# A nanobody interface with a Desulfosarcina metallophosphoesterase

The target was a metallophosphoesterase from Desulfosarcina, possibly a single domain of it.

Target sequence: MLIYAVADLHGRFQRMQRVRREVAIHRPDVLVLAGDISTPWQPAAMLDTLNCLNLPVLLVRGNSDRRDLVPRLRPFARLRSVHLRRARFNGLEIVGIDGTLPLPFHSRLGFRETELVARVSGMLRPHSVLVVHPPPYGIRDRVLGRFHAGSRAVRRLVNRCSPALVVCGHIHEQAGVETIGPTTVVNCAMGRSGGGALIRYDGQSTPACTMLPPDR

Starting nanobody, numbered sequentially along the chain: QVQLQESGGGLVQAGGSLRLSCAKSGRNYILVNMGWFRQAPGKEREFVAAISLRSGSTNYADSVKGRFTILRDKGMNTAYLQMNSLEPEDTAVYYCAAQIFDITDDNIYDFWGQGTQVTVSS

Structure prediction before any mutation:
């Protein structure tokens, strides 16, 4: 199964055009959006464009997405939130967590992270896909060359549950792939860093990831 | 890119029977559920029946319980709606729908057919 994973569209026309092009070329089975999808002003235009791609889309909110994004998905049959829900799709098991509360030097998923970690831990299995906006602390999360800005809650989930795949974004300069134990972590942030990631995963074997290069 | 094609609609007298078929083609997703919906003129689309393609469990709208039966093919690519004891109130366009995401507390169907007309005359 071929996953096209992107994050940090931020409602930008050129990034959406890149997504349209890559979908047309690669014909992925599903588009996964790891947060920061739309603008706060006109989310409907971006959502309609995504819906018109005519493939299944799974998403979580990022820190710049409206809090009411999920109710706004209702007119768009192809768009689904996976926030705090187990999604089974074509042999894959997917769990997501919305949002982040950016703090100095750290990313947080929300105010009640201990409860979130406990709840999501009960949903994750070794073959699971975890979709989050911030990267796990210590993995694809360096800022200013030296500091880790990832989520400690996401890192705890990886350490406890060892999901096969983590799809994240948020930290644009850290787009790429990194493995920790049995877990493949993909930071699929778009922009100067590239066009997201193509991920082959069948729900059993090690995910194979290809980072799409920057636009020219 | 999943296509659903209904067939088996038509005109039938009250008390009669019809069997609708829904065939899936296009991209080969693993389906979770297939279902039937209907829309009478001037009314909103309403649920009729669904079948889980994993377990075979069925669910029916109260208005059709005991009269309609949803069935699946062994290949999991075709669903049927056997409609018995048809009433004029069953007159509607019948739509097949397929669900590809099994998400907790989510009954949204992702792909829809074009519909087939069922007309029940007195």
């Amino acid at each position: 199964m071929l996953i096209y994973a992107v994050a940090d569209l931020h409602g930008r026309f050129q990034r959406m055009q890149r997504v349209r092009r890559e979908v047309a070329i690669h014909r992925p089975d599903v588009l996964v959006l790891a947060g920061d999808i739309s603008t706060p002003w006109q989310p409907a235009a971006m959502l309609d464009t995504l819906n018109c791609l005519n493939l299944p889309v799974l998403l979580v909110r990022g820190n710049s997405d409206r809090r009411d994004l999920v109710p706004r998905l209702r007119p768009f049959a192809r768009l689904r939130s996976v926030h705090l829900r187990r999604a089974r799709f074509n042999g894959l098991e997917i769990v997501g967590i919305d949002g982040t509360l950016p703090l100095p030097f750290h990313s947080r998923l929300g105010f009640r992270e201990t409860e979130l970690v406990a709840r999501v831990s009960g949903m994750l299995r070794p073959h699971s896909v975890l979709v989050v906006h911030p990267p796990p602390y210590g993995i694809r999360d360096r800022v200013l060359g030296r500091f880790h800005a990832g989520s400690r809650a996401v890192r705890r989930l990886v350490n406890r549950c060892s999901p096969a795949l983590v799809v994240c974004g948020h930290i644009h300069e850290q787009a790429g792939v990194e493995t920790i134990g049995p877990t493949t972590v993909v930071n699929c942030a778009m922009g100067r860093s590239g066009g997201g990631a193509l991920i082959r995963y069948d729900g059993q074997s090690t995910p194979a990831c290809t980072m799409l290069p920057p636009d020219r | 890119q999943v296509q659903l094609q209904e067939s088996g609609g038509g005109l039938v007298q009250a008390g009669g029977s019809l069997r609708l078929s829904c065939a899936k083609s296009g991209r080969n997703y693993i389906l979770v559920n297939m279902g039937w919906f209907r829309q009478a003129p001037g009314k909103e689309r309403e649920f009729v029946a669904a079948i889980s393609l994993r377990s075979g469990s069925t669910n029916y709208a109260d208005s059709v319980k005991g009269r309609f039966t949803i069935l699946r093919d062994k290949g999991m690519n075709t669903a049927y709606l056997q409609m018995n004891s048809l009433e004029p109130e069953d007159t509607a366009v019948y739509y097949c729908a397929a669900q590809i995401f099994d998400i907790t507390d989510d009954n949204i169907y992702d792909f829809w057919g074009q519909g087939t007309q069922v007309t029940v005359s007195s």

All structures here were computed rather than measured, so every effect on binding is a prediction.

## CDR3 and the target's strands

When introduced into the starting binder, F101I had essentially no effect on predicted binding. The binder's Phe101 had packed against target Pro56, Leu58, Arg80 and Phe89. Isoleucine kept the three nonpolar partners and met Arg80 through a backbone hydrogen bond instead, suggesting that this site did not require an aromatic ring. The starting design remained the reference, meaning the best design so far, on which each new trial was built.

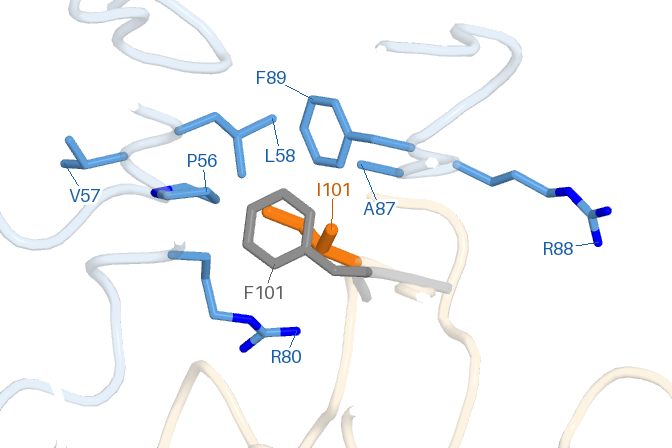
F101I near target Pro56, Leu58, Arg80 and Phe89, with the old side chain gray, the new one orange and target residues blue. These views use one predicted model apiece and draw its polar contacts as dashes; a bond that most other predictions lack is treated as absent in the text.

When I103E was applied, predicted binding went down sharply. The binder's Ile103 had rested on target Arg80, Arg85 and Ala87, whereas the variant had no reliable pose. Glutamate might seem a natural partner for arginines, but their side chains also offer hydrocarbon surface, and this position probably depended on nonpolar packing against it.

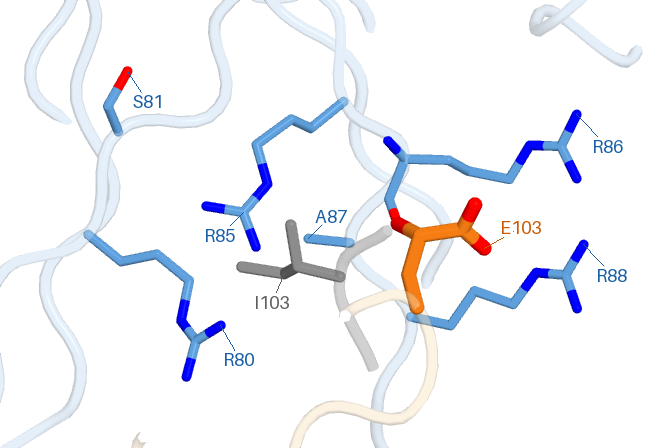
I103E beside target Arg80, Arg85 and Ala87.

## CDR1 and the target's loops

In silico, the affinity of R27P+I30T declined relative to the reference. The binder's Arg27 had formed a salt bridge with target Asp29 and hydrogen bonds to the backbone of target Arg27 and Pro28; proline made no lasting contact. Thr30 kept the binder's backbone bond to target Asn90 and exchanged packing for another hydrogen bond. Losing the arginine was a plausible cause, although neither mutation was tested alone.

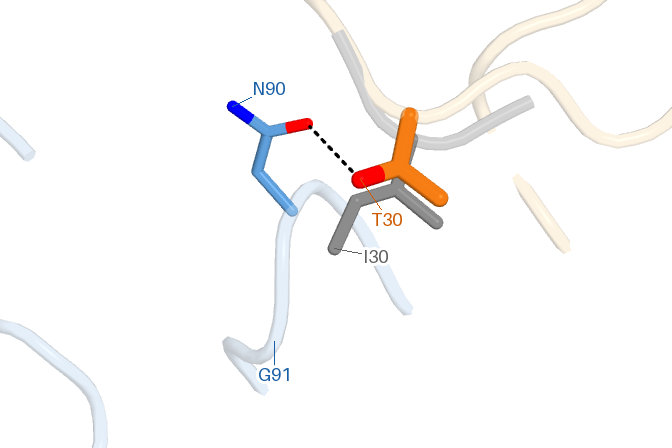
I30T beside target Asn90 and Gly91.

## The surface around target Arg80

Here I108R raised predicted binding and was carried into the reference. Like isoleucine, the binder's Arg108 packed on target Arg80 and hydrogen-bonded to it through its own backbone, despite bringing like charges together. The binder's Asp106 also gained packing on Arg80. Nearby binder acids may have offset the repulsion, but the contacts did not fully explain the gain.

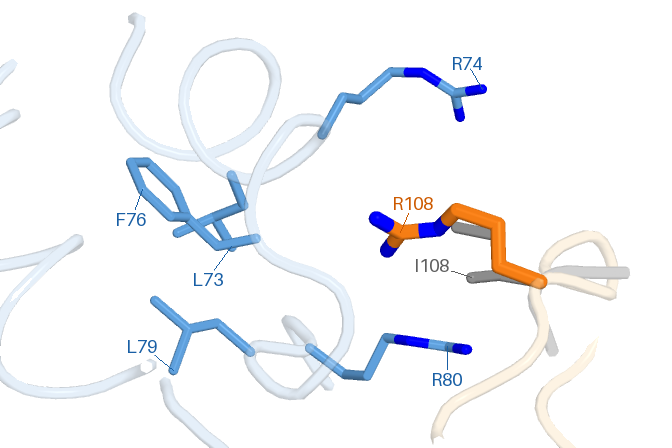
I108R near target Arg74, Leu79 and Arg80.

Binding-wise, the D106W variant was predicted to be impaired, and it was not kept. The binder's Asp106 had formed salt bridges with target Arg80 and Arg85. Tryptophan gave up both and packed on target Val70 and Arg80, while binder Arg108 gained a hydrogen bond to the backbone of target Arg74. Charge pairing apparently mattered more here than added bulk.

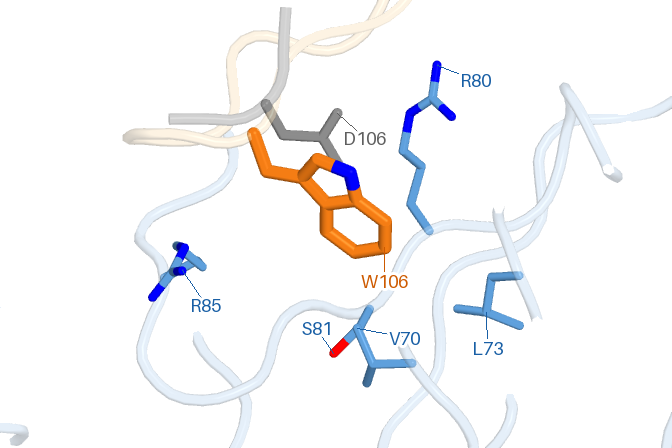
D106W among target Val70, Arg80 and Arg85.

## The patch around target Pro56 and Phe89

When introduced into the reference, I100W improved predicted binding and was retained. The binder's Ile100 had packed on target Pro56 and Phe89. Tryptophan covered these, extended to Met1, Asp29 and Asn90, and hydrogen-bonded to Asn90. The binder's Tyr29 gave up Pro56, Phe89 and its bond to the Asp29 backbone, but gained target Met1. A broad ring with a hydrogen-bond donor seemed to suit this nonpolar patch with a polar rim.

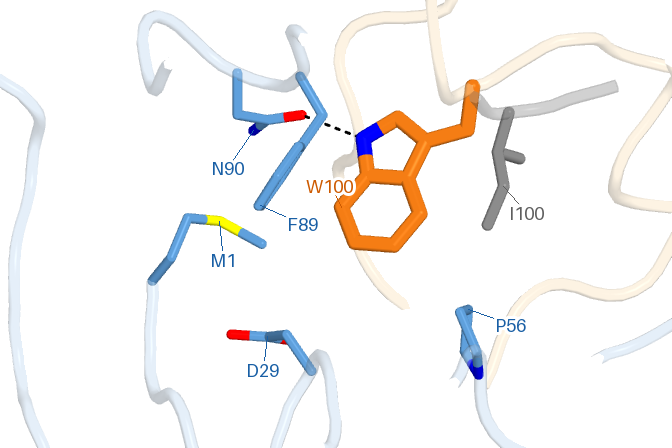
I100W against target Met1, Asp29, Pro56, Phe89 and Asn90.

When I30D+F101M was applied, predicted binding went up, and both mutations joined the reference. The binder's Asp30 kept isoleucine's packing and backbone bond with target Asn90. Its Met101 retained target Pro56, Leu58 and Phe89 and also reached Val30, while binder Arg108 gained a hydrogen bond to the backbone of target Leu79. Flexible methionine may have fitted the patch more closely, but the credit could not be divided between the mutations.

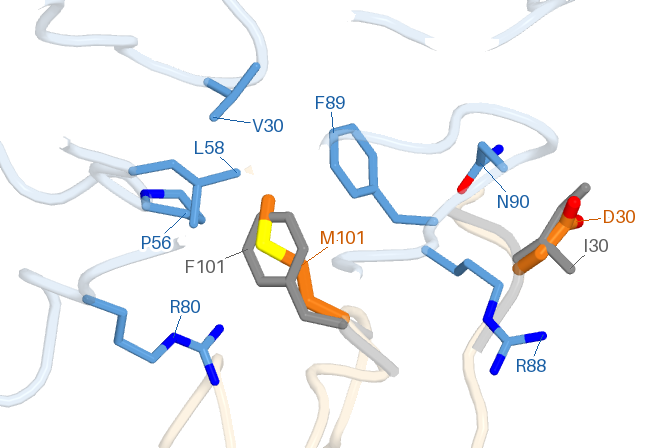
F101M and I30D near target Val30, Pro56, Leu58, Phe89 and Asn90.

## Contacts spread across CDR1 and CDR3

In silico, the affinity of Y29L+R108H fell far below that of the reference, and no trustworthy pose emerged. The binder's Tyr29 had packed on target Met1 and Asp29 and hydrogen-bonded to Asp29, while its Arg108 had engaged target Leu79 and Arg80. Leucine lacks the hydroxyl and histidine lacks arginine's reach, so either could have been responsible.

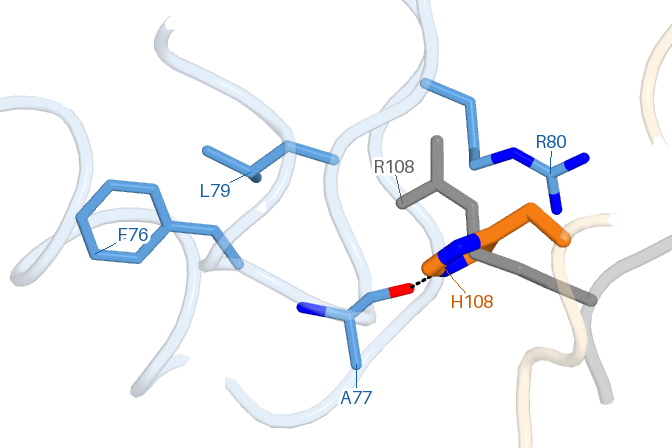
R108H near target Leu79 and Arg80.

Here M101I+D110N lowered predicted binding greatly. The binder's Ile101 kept target Leu58 and Phe89 and gained Ala87, but lost Val30 and Pro56. Replacing its Asp110 with neutral asparagine removed a salt bridge to target Arg80, leaving only glancing contacts. Isoleucine had matched phenylalanine earlier, which cast suspicion on the lost charge, although giving up methionine may also have hurt.

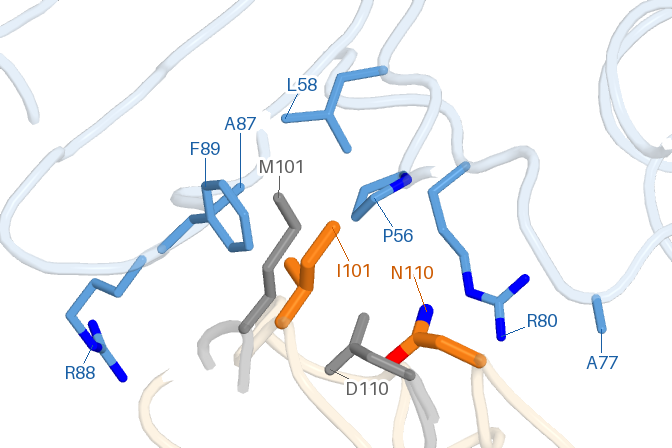
M101I and D110N near target Pro56, Leu58, Arg80 and Phe89.

Binding-wise, R27P+D30Y was predicted to be severely impaired. Proline again lost the salt bridge from binder Arg27 to target Asp29. The binder's Tyr30 packed on target Asn90 without the earlier backbone bond, and its Trp100 also lost a hydrogen bond to Asn90. Both pairs containing R27P had fared poorly, consistent with a role for the arginine, though bulk at position 30 may have contributed.

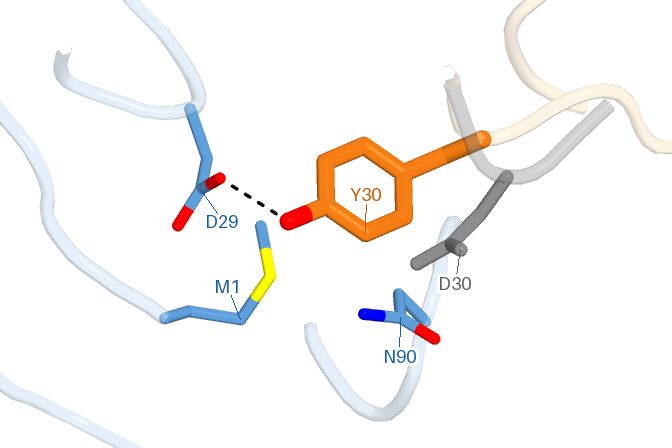
D30Y near target Met1, Asp29 and Asn90, with the old binder laid onto the new pose.

When introduced together, W100M+T104Q strongly impaired predicted binding. The binder's Met100 still packed on target Pro56 and Phe89 but lost tryptophan's contacts with Met1, Asp29 and Asn90. Its Gln104 preserved threonine's packing on target Arg85 and hydrogen bonds to the Arg86 backbone. The smaller footprint at position 100 was therefore the likelier cause.

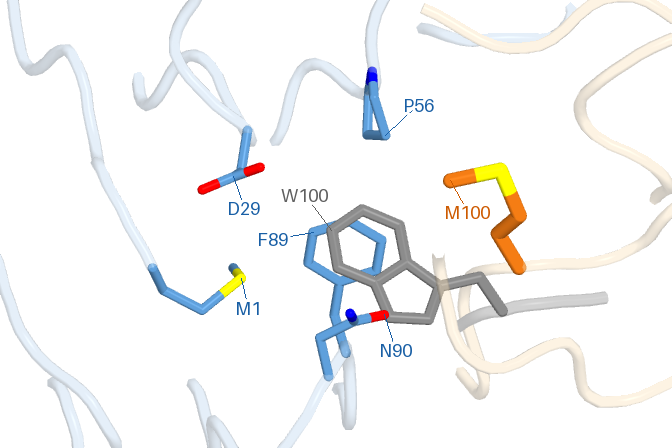
W100M against target Met1, Asp29, Pro56, Phe89 and Asn90.

When W100M+T104A was applied, predicted binding also dropped steeply. The binder's Met100 again covered only target Pro56 and Phe89, and its Ala104 merely grazed target Arg85 and Arg86, without threonine's hydrogen bonds. The shared mutation pointed to the value of tryptophan, leaving alanine's own cost unresolved.

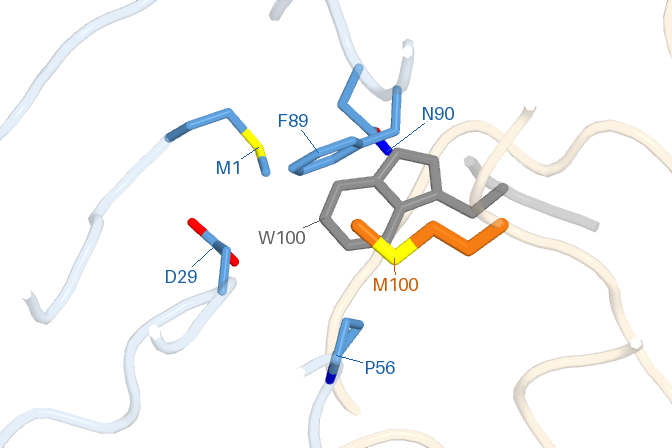
W100M, from the pairing with T104A, near target Pro56, Phe89 and Asn90.

In silico, the affinity of D30Y+R108D declined steeply relative to the reference, with no dependable pose. The binder's Asp30 had lain against target Asn90, and its Arg108 against Leu79 and Arg80. An acid at 108 might have been expected to attract Arg80, but it would also sit near binder Asp106 and Asp110. That possible repulsion could not be separated from the effect of tyrosine.

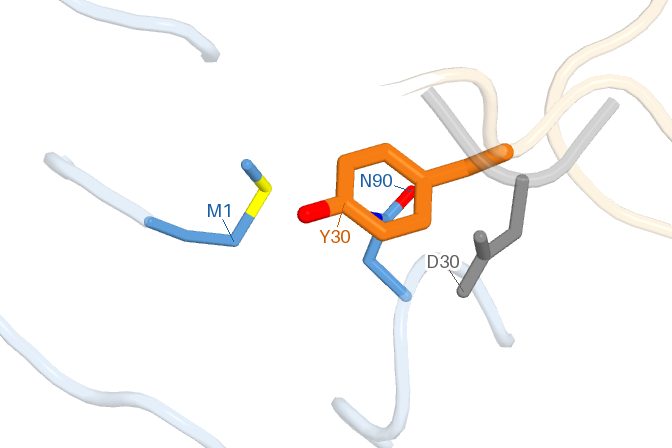
D30Y near target Met1 and Asn90, with the variant laid onto the reference pose.

## The target's Arg88 strand and neighboring surface

Here D102N lowered predicted binding drastically and left the pose uncertain. The binder's Asp102 had formed a backbone-to-backbone hydrogen bond with target Arg88, which asparagine could also make, so the contacts did not explain the loss. The negative charge may have complemented this arginine-rich face or stabilized CDR3.

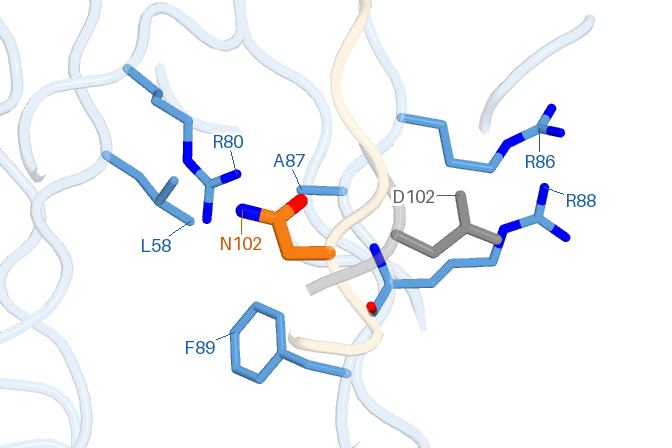
D102N near target Arg80, Arg86 and Arg88, with the variant laid onto the reference pose.

Binding-wise, Y29F was predicted to be greatly impaired. Without its hydroxyl, the binder's ring lost the hydrogen bond to target Asp29 and the packing on Met1 and Asp29, settling on Asn90 instead. Binder Asp30 lost its packing on Asn90, and Trp100 its hydrogen bond there. The hydroxyl probably held this cluster in place, which also fitted the earlier result with leucine.

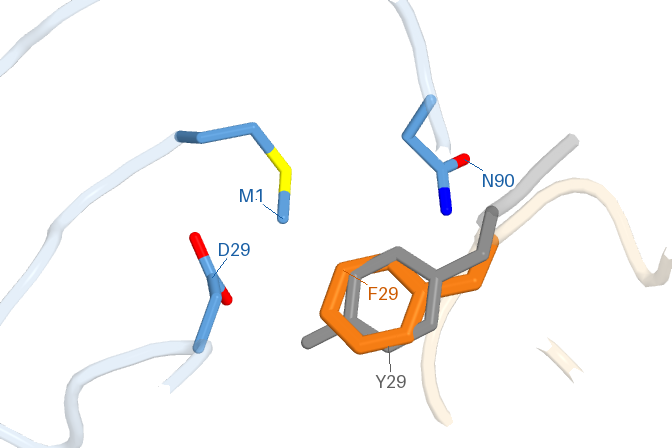
Y29F near target Met1, Asp29 and Asn90.

When introduced into the reference, M101S severely impaired predicted binding, and no convincing pose was found. The binder's Met101 had packed on target Val30, Pro56, Leu58 and Phe89. Serine was probably too small and polar for a patch that had accommodated phenylalanine, isoleucine and methionine.

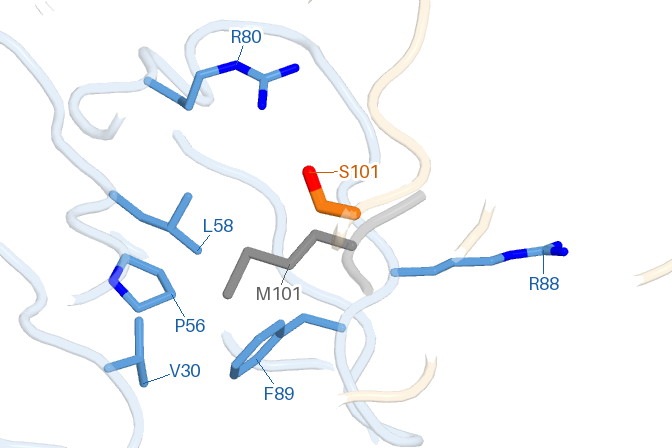
M101S facing target Val30, Pro56, Leu58 and Phe89.

When D30G+D102W was applied, predicted binding went far down, again without a reliable pose. The binder's Asp30 had contacted target Asn90, and its Asp102 the Arg88 backbone. Glycine may have loosened CDR1, but since D102N alone had been so damaging, losing the charge at 102 could have been enough.

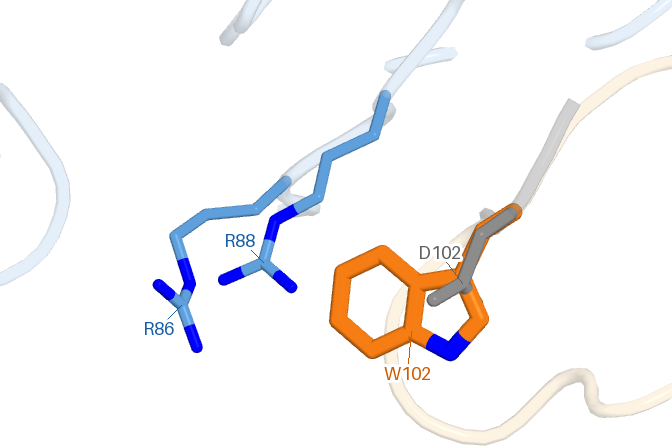
D102W beside target Arg86 and Arg88.

## What the target wants from a binder

The best design carried I30D+I100W+F101M+I108R. It was predicted to bind far better than the starting nanobody, with a confidently modeled interface.

Final sequence: QVQLQESGGGLVQAGGSLRLSCAKSGRNYDLVNMGWFRQAPGKEREFVAAISLRSGSTNYADSVKGRFTILRDKGMNTAYLQMNSLEPEDTAVYYCAAQWMDITDDNRYDFWGQGTQVTVSS

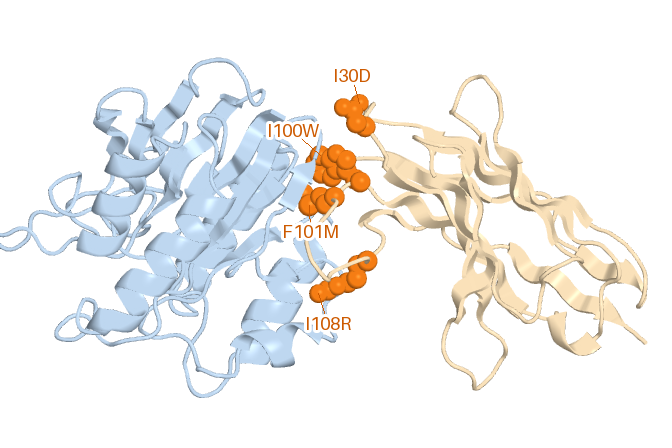
The final complex, with the target pale blue, the binder pale orange and the side chains that differ from the start as orange spheres.

The predictions favored a nonpolar core over target Pro56, Leu58 and Phe89. Binder position 100 did best with tryptophan, which also reached target Asn90, while 101 needed a sizable hydrophobic side chain, methionine in the best design. On the arginine-rich face, they favored aspartates at binder 102 and 106, and probably 110, along with nonpolar isoleucine at 103 and arginine at 108. Binder Thr104 bonded to the target's Arg86 backbone, though its importance was never isolated.

In CDR1, the predictions favored the hydroxyl of Tyr29 and probably the charge of Arg27, both directed at target Asp29. Aspartate at binder 30 was compatible with the backbone bond to target Asn90, whereas tyrosine and glycine appeared only in poorly performing pairs.

The changes to avoid were removing the CDR3 acids or the Tyr29 hydroxyl, shrinking the hydrophobic core, and placing an acid at 103 simply because target arginines lay nearby.